Designing a minibinder against a Pseudomonas DUF3592 domain-containing protein

The target is a DUF3592 domain-containing protein from Pseudomonas: MSDAWKIIGFLLVAAASIYYARVHTEIEQDWPRTQAVVTGMKVTSSKDRRDRREYTATLLYSYEANGTHHSAVNLSTPFSRESSAEDAARRYPVGTKLEIAYDPERPDRSHVVQPGFSSAIQL

The starting binder has 89 residues: MKKKYKLKGKVYFDEKLGLYVYKFYVYNENGKEIGSFVFLSDEKDKAKYKDAEDSNIYYFELEVPIEGEIRKIVVKFDKSTGELDFYIE

A model of the two together, with the target as the first chain:
Amino acid sequence: MSDAWKIIGFLLVAAASIYYARVHTEIEQDWPRTQAVVTGMKVTSSKDRRDRREYTATLLYSYEANGTHHSAVNLSTPFSRESSAEDAARRYPVGTKLEIAYDPERPDRSHVVQPGFSSAIQL
Amino acid sequence: MKKKYKLKGKVYFDEKLGLYVYKFYVYNENGKEIGSFVFLSDEKDKAKYKDAEDSNIYYFELEVPIEGEIRKIVVKFDKSTGELDFYIE
């Protein structure tokens, strides 16, 4: 007797993972770009899969898309040292202008398109 | 007399960030979404307003641009019940 429902569960997890990766990839290819302004920054930390501390610069920013106003957050790529994340955050003081890409069907969804930031939809 | 708006939002704890994430949407009288906003808070952020009777209440005041005007939004989150309330001044 096969464990068909376990296979179905795996396929659902795999499909969700593929969808997540696809969303991140498509952001960089097709989404419109606009200028955003940094409204805040914070260094955050978490542990990776090997239980090591990693640090990111978490930026809050605001922009207009299709005549509506939005704010959002994006993370830098992770650093192994807190000081490196702090240096990254210091490059983006409040008022700094950034290029972002936003989902034209859901303008509240965006990411920073500059090098050093994750292309993942953050929030 | 200022225009009236409707707010909808959610709050959740993001384990990767180690922060509470508040996201809310602003709708005009016709039900059209005209803006969205994100706010981050950790557990060390205490209510600035007070509620000395209830340590589970998180209270925040935010200033956000809505249709070319800066408007104040008050956010109240009851950590013990999960209740989230927004209003615009």
């Amino acid at each position: 007797m096969s464990d068909a429902w376990k296979i179905i569960g795996f396929l659902l997890v795999a499909a969700a993972s593929i969808y997540y990766a696809r969303v991140h990839t498509e952001i960089e290819q097709d989404w419109p770009r606009t200028q955003a302004v940094v409204t805040g920054m914070k260094v955050t930390s978490s542990k990776d899969r090997r239980d090591r501390r990693e640090y990111t610069a978490t930026l809050l920013y605001s922009y207009e898309a299709n005549g509506t106003h939005h704010s959002a957050v994006n993370l830098s790529t992770p650093f192994s040292r807190e000081s490196s994340a702090e240096d990254a955050a210091r490059r983006y003081p409040v008022g700094t202008k950034l290029e972002i890409a936003y989902d034209p069907e859901r303008p509240d969804r965006s990411h920073v398109v500059q090098p050093g930031f994750s292309s993942a939809i953050q929030l | 007399m200022k225009k009236k708006y409707k707010l909808k939002g959610k709050v959740y704890f993001d384990e990767k960030l180690g922060l509470y994430v508040y996201k809310f949407y602003v709708y005009n009288e016709n039900g059209k979404e005209i803006g969205s906003f994100v706010f981050l808070s950790d557990e060390k952020d205490k209510a600035k307003y007070k509620d000395a009777e209830d340590s589970n209440i998180y209270y925040f005041e935010l200033e956000v641009p809505i249709e070319g005007e800066i408007r104040k939004i008050v956010v109240k989150f009851d950590k013990s019940t999960g209740e989230l309330d927004f209003y615009i001044e």

Every structure and binding outcome here comes from computation, not measurement.

If p.Leu17Tyr/p.Asp42Gln/p.Pro65Tyr is made in the binder, does binding suffer? Yes, predicted binding suffers. In a binder loop, Leu17 rests against target Leu75, and the larger tyrosine also reaches target Thr56 and Ile121. Binder position 42, in another loop, only grazes the target either way, while Tyr65 in the fourth strand gives up most of the proline's contact with target His69. The pose shifts, and no single change can be blamed. The starting design remains the incumbent, the best so far and the base for the next variant.

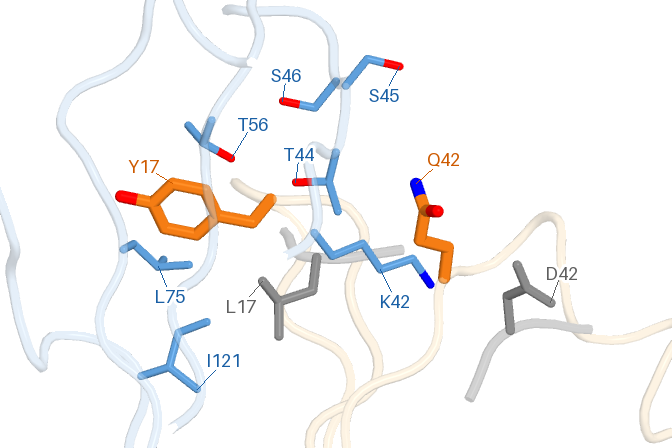
Binder p.Leu17Tyr/p.Asp42Gln near target Lys42, Thr56, Leu75 and Ile121, with old side chains gray, new ones orange and target residues blue. Throughout, dashed lines are the polar contacts of just the one model drawn; the discussion ignores those that don't recur across predictions.

What is the verdict on p.Pro65Leu alone? It is predicted to be detrimental. Leucine only brushes target His69, where proline sits snugly, and the binder shifts so that its Leu19 meets target Thr44. These contacts do not establish the cause of the decline. The incumbent stays.

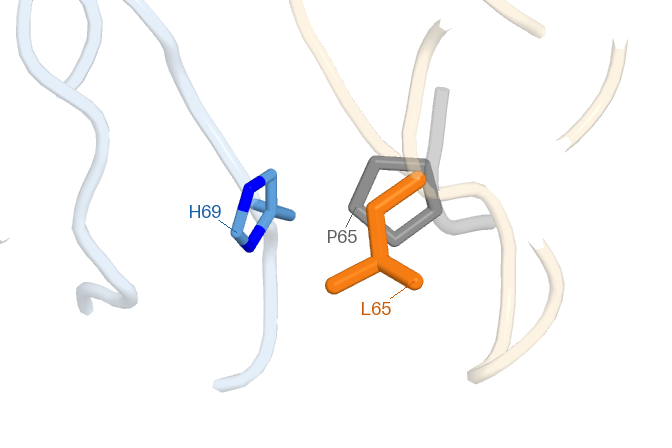
Binder p.Pro65Leu beside target His69.

How does p.Val21Leu change the binder's engagement with the target? It leaves modelled engagement about the same. Val21, in the binder's second strand, lies against target Leu123, and the longer leucine adds target Ile121. However, the pose moves and binder Ile34 loses its backbone hydrogen bond to target His69, so gain and loss may cancel. Valine is kept.

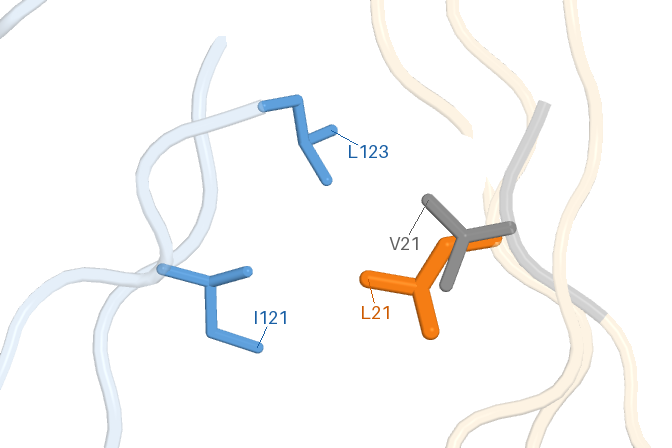
Binder p.Val21Leu with target Ile121 and Leu123.

With p.Leu19Val, does the binder become less sticky toward the target? No, it is predicted to be about equally sticky. Either side chain only skims target Thr44 from the second strand. In the shifted pose, binder Asp45 gains a salt bridge to target Lys42, perhaps offsetting contacts lost at target His69 and Asp108. The change is not carried forward.

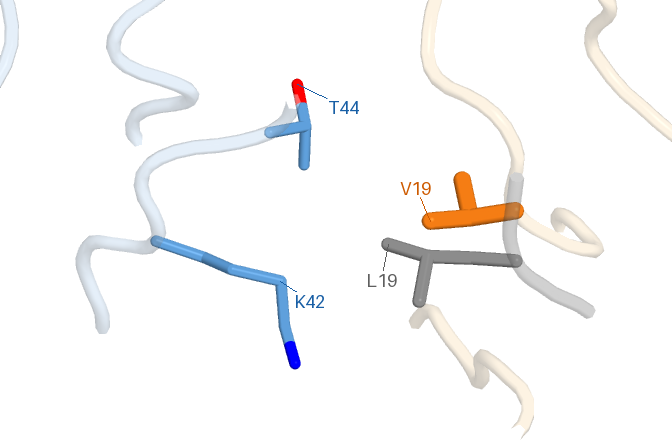
Binder p.Leu19Val with target Lys42 and Thr44.

Does p.Tyr25Trp make this a weaker binder? No, it is predicted to be a stronger one. At this second-strand position, both rings lie against target Asp108 and hydrogen bond to it, since tryptophan's ring NH can donate a bond much as tyrosine's hydroxyl does. The pose adjusts, and binder Ser36 gains a backbone hydrogen bond to target His70. The larger ring may therefore help by seating the neighboring strand better. This variant becomes the incumbent.

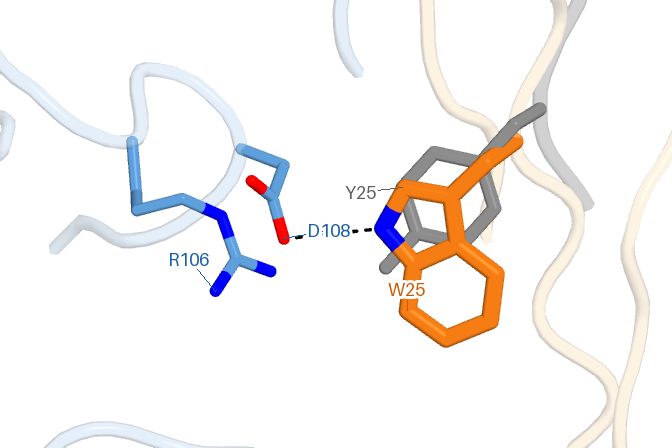
Binder p.Tyr25Trp with target Arg106 and Asp108.

Does p.Lys16Arg/p.Leu17Ile/p.Ile34Leu hurt binding? No, it helps predicted binding. In the binder loop, Lys16 hardly reaches the target, whereas arginine makes a backbone hydrogen bond to target Ser46 and leans on target Leu75. Binder Ile17 keeps the contact with Leu75 and trades target Thr58 for Thr44. Position 34, in the binder's third strand, stays marginal. Elsewhere, binder Tyr12 and Val21 close on target Ile121. Better cover of these hydrophobic residues plausibly helps, though the credit belongs to the set. All three changes enter the incumbent.

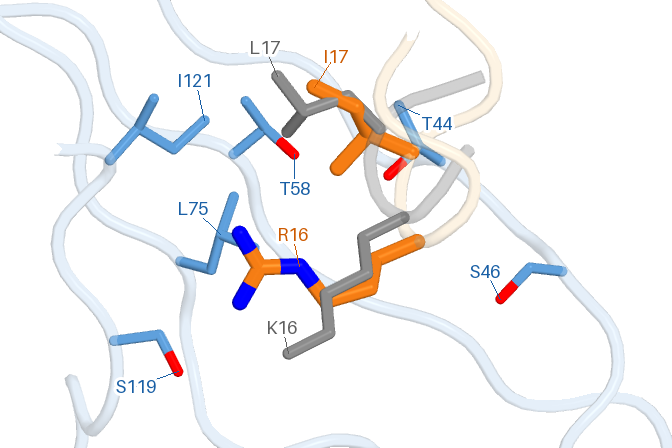
Binder p.Lys16Arg/p.Leu17Ile with target Thr44, Ser46, Thr58 and Leu75.

If p.Arg16Glu/p.Ser36Asn/p.Leu40Glu is made, does binding suffer? Yes, predicted binding suffers greatly. The binder can no longer be placed reliably, so only the old contacts offer clues. Besides altering Arg16, the variant replaces third-strand Ser36, which pairs its backbone with target His69 and Ser71 and hydrogen bonds to target His70. It also puts a charge where binder Leu40 meets hydrophobic target Leu60. Any of these could be costly, and none is kept.

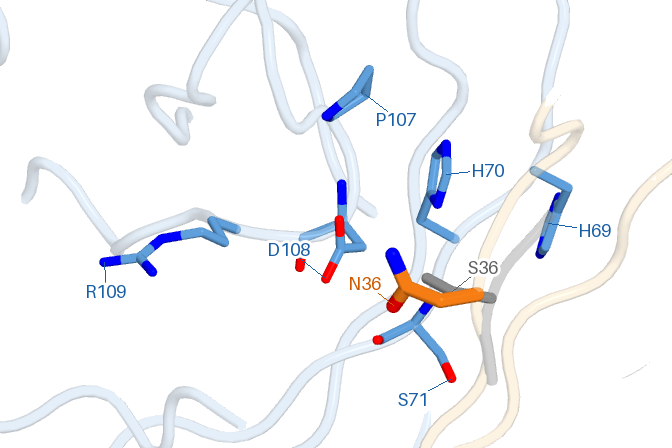
Binder p.Ser36Asn, laid onto the incumbent's pose, with target His69, His70, Ser71 and Asp108.

What is the verdict on p.Asp14Leu/p.Glu33Asp/p.Leu34Pro? It is severely detrimental in the prediction, which yields no dependable arrangement of the complex. Binder Asp14 and Leu34 make only glancing contact in the incumbent, and aspartate at 33 retains a negative charge that sits near target Asp108. Proline is a reasonable suspect, because it lacks a backbone NH and could distort the pairing strand, but its effect is not isolated. The incumbent stands.

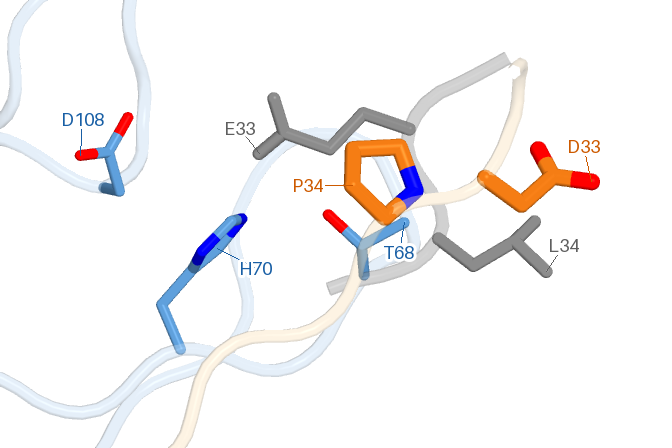
Binder p.Glu33Asp/p.Leu34Pro with target Thr68, His70 and Asp108.

How does p.Phe37Gln/p.Val38Gln/p.Leu40Tyr change engagement? It sharply weakens modelled engagement. In the binder's third strand, Gln37 exchanges ring packing on target His69 for a hydrogen bond to its backbone. Gln38 loses valine's backbone bond to target Ser71 and its fit against Ser71, Ala72 and Val73, which binder Tyr40 now covers instead. Packing on target Ile121 and Leu123 also thins. This stretch may need a compact, strand-favoring residue such as valine, although the changes cannot be separated. The variant is dropped.

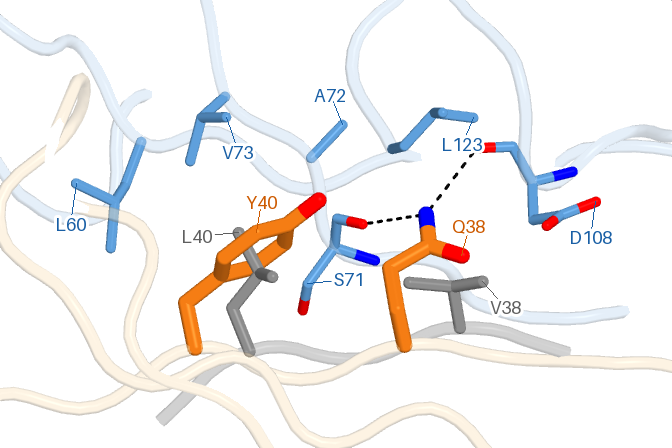
Binder p.Val38Gln/p.Leu40Tyr, with the old binder laid onto the new pose, near target Leu60, Ser71, Ala72 and Val73.

With p.Pro65Met, does the binder become less sticky? No, it is expected to be about as sticky. Methionine finds no lasting contact, so target His69 loses its packing from binder position 65, and from Phe37 too, while binder Leu19 gains target Lys42. Packing on His69 thus seems dispensable, and its loss alone cannot explain the leucine result. Proline stays.

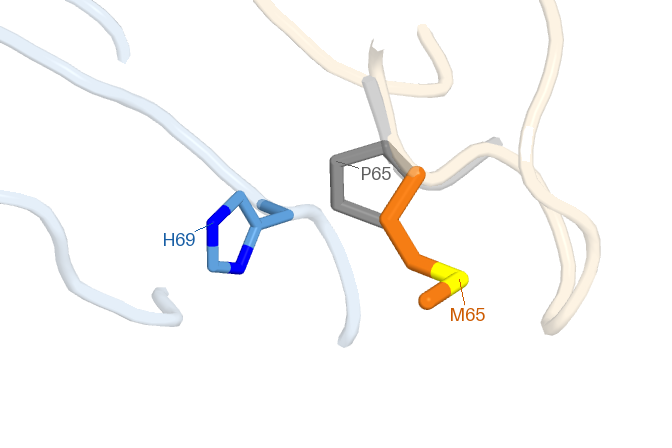
Binder p.Pro65Met with target His69.

Does p.Phe39Lys make this a weaker binder? No, it is computed to be a stronger one. Neither residue at this third-strand position holds a contact with the target, though binder Glu15 gains a backbone hydrogen bond to target Ser46. The effect appears indirect, and the local contacts do not explain it. Lys39 joins the incumbent.

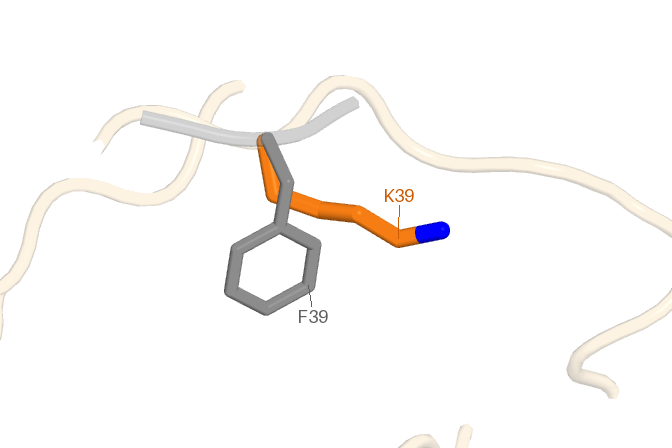
Binder p.Phe39Lys, with no target residue near enough to draw.

Does p.Tyr22His hurt binding? Yes, it hurts predicted binding. Tyr22, in the binder's second strand, only brushes target Leu123, and histidine makes no stable contact. Binder Lys10 gains packing on Leu123, but the bond from binder Glu15 to target Ser46 disappears. Tyrosine may matter mainly by supporting the binder's own fold, and it is retained.

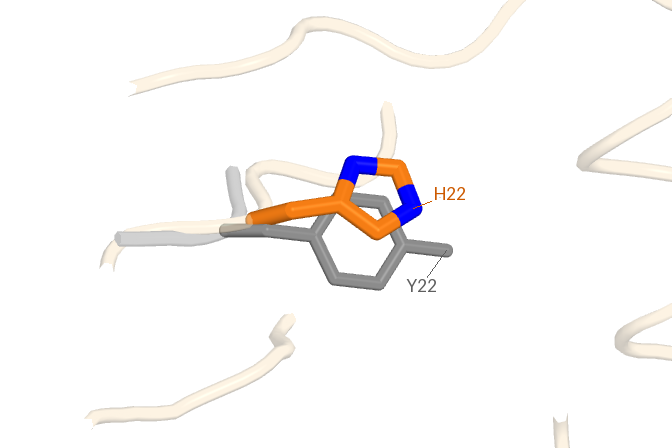
Binder p.Tyr22His, with no target residue within drawing range.

If p.Arg16His/p.Leu34Gln/p.Ser36His is made, does binding suffer? Yes, computed binding suffers badly. Binder His16 keeps the backbone bond to target Ser46 but loses arginine's contacts with target Leu75 and Ser119. Binder His36 preserves the strand pairing, yet presses against target His70 and Asp108 and gives up serine's hydrogen bonding to His70. Binder Gln34 remains peripheral. Backbone pairing alone is apparently not enough, though the blame cannot be divided. The incumbent holds.

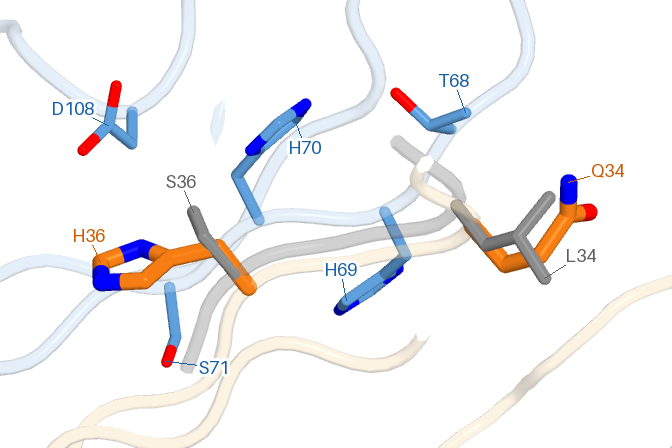
Binder p.Leu34Gln/p.Ser36His with target Thr68, His69, His70, Ser71 and Asp108.

What is the verdict on p.Lys23Phe/p.Glu33Lys/p.Pro65Thr? It is predicted to be roughly neutral. In the binder's second strand, Phe23 trades lysine's salt bridge with target Asp108 for packing on target Ile121, Gln122 and Leu123, and binder Trp25 loses its hydrogen bond to Asp108. In the binder loop, Lys33 turns a repulsion from Asp108 into a salt bridge but approaches positively charged target Arg106. Binder Thr65 still meets target His69. These exchanges may balance, and the incumbent stays.

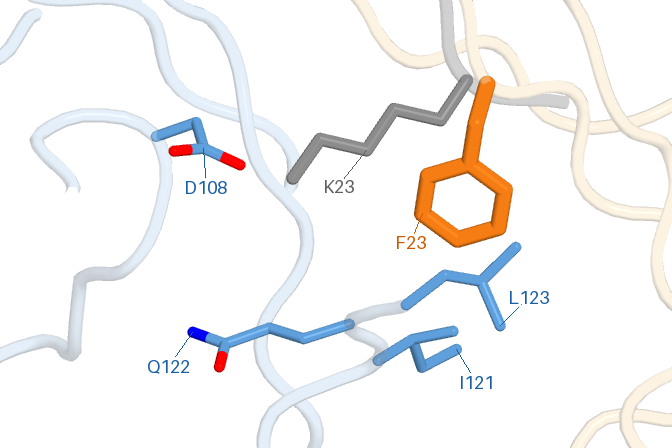
Binder p.Lys23Phe with target Asp108, Ile121, Gln122 and Leu123.

How does p.Lys10Tyr/p.Tyr22Trp/p.Phe37Leu change engagement? It weakens predicted engagement. Tyr10, in the binder's first strand, settles on target Leu123, which lysine only grazes. Binder Trp22 has no persistent contact, and Leu37 loses phenylalanine's packing on target His69. Replacing binder Tyr22 again accompanies a decline, which is suggestive but not isolated here. These changes are left behind.

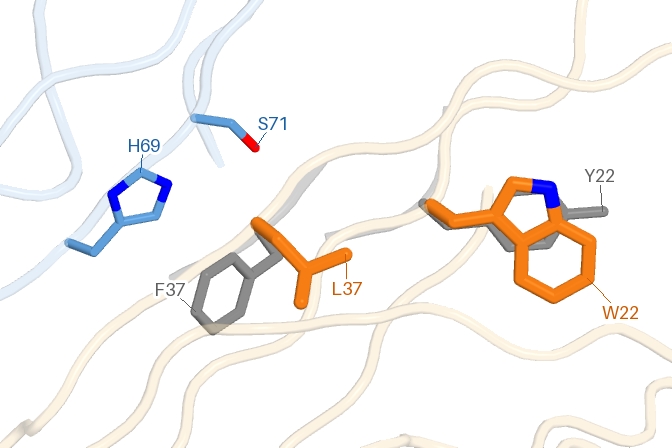
Binder p.Tyr22Trp/p.Phe37Leu with target His69 and Ser71.

With p.Glu15Val, does the binder become less sticky? No, it is about equally sticky in the model. This loop position loses its backbone hydrogen bond to target Ser46, while binder Leu19 gains contact with target Lys42. That bond therefore seems minor or replaceable, and is a doubtful explanation for the results at binder positions 39 and 22. Glutamate stays.

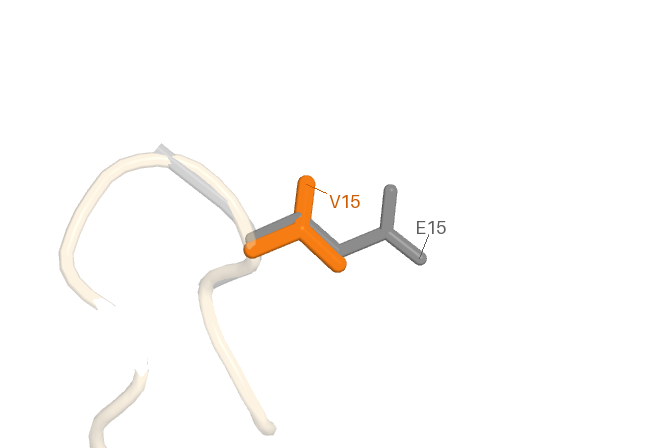
Binder p.Glu15Val, with no target residue close enough to show.

The best design overall carries p.Lys16Arg/p.Leu17Ile/p.Tyr25Trp/p.Ile34Leu/p.Phe39Lys and ranks far above the start in predicted binding, with a confidently modelled interface: MKKKYKLKGKVYFDERIGLYVYKFWVYNENGKELGSFVKLSDEKDKAKYKDAEDSNIYYFELEVPIEGEIRKIVVKFDKSTGELDFYIE

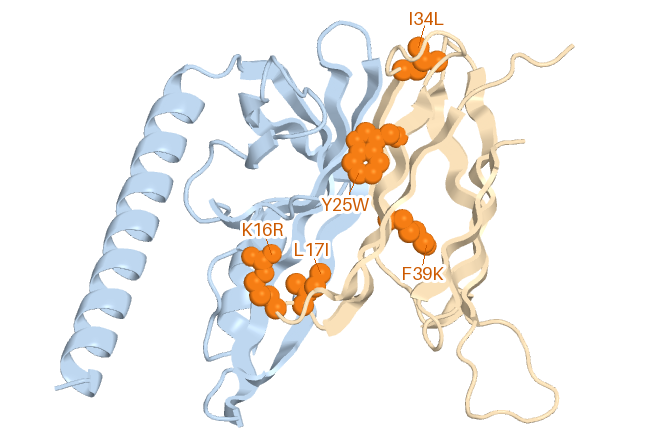
The whole final complex, with the target pale blue, the binder pale orange and side chains that differ from the start as orange spheres.

The predictions favor a binder strand that pairs with target His69 through Ser71, with a small hydrogen-bonding serine at binder position 36 and a compact hydrophobic valine at 38. They favor tryptophan at 25 facing target Asp108, alongside a positive partner such as binder Lys23. Binder Arg16 and Ile17, favored as part of a set, cover target Leu75, while binder Tyr12 and Val21 supply hydrophobic surface around target Ile121 and Leu123. Away from close contact, the predictions prefer lysine to phenylalanine at 39 and favor keeping tyrosine at 22. They disfavor leucine at 65 and, judging only from combined changes, proline in the pairing strand, larger residues at 36, loss of Arg16, and polar replacements for that strand's target-facing hydrophobic residues.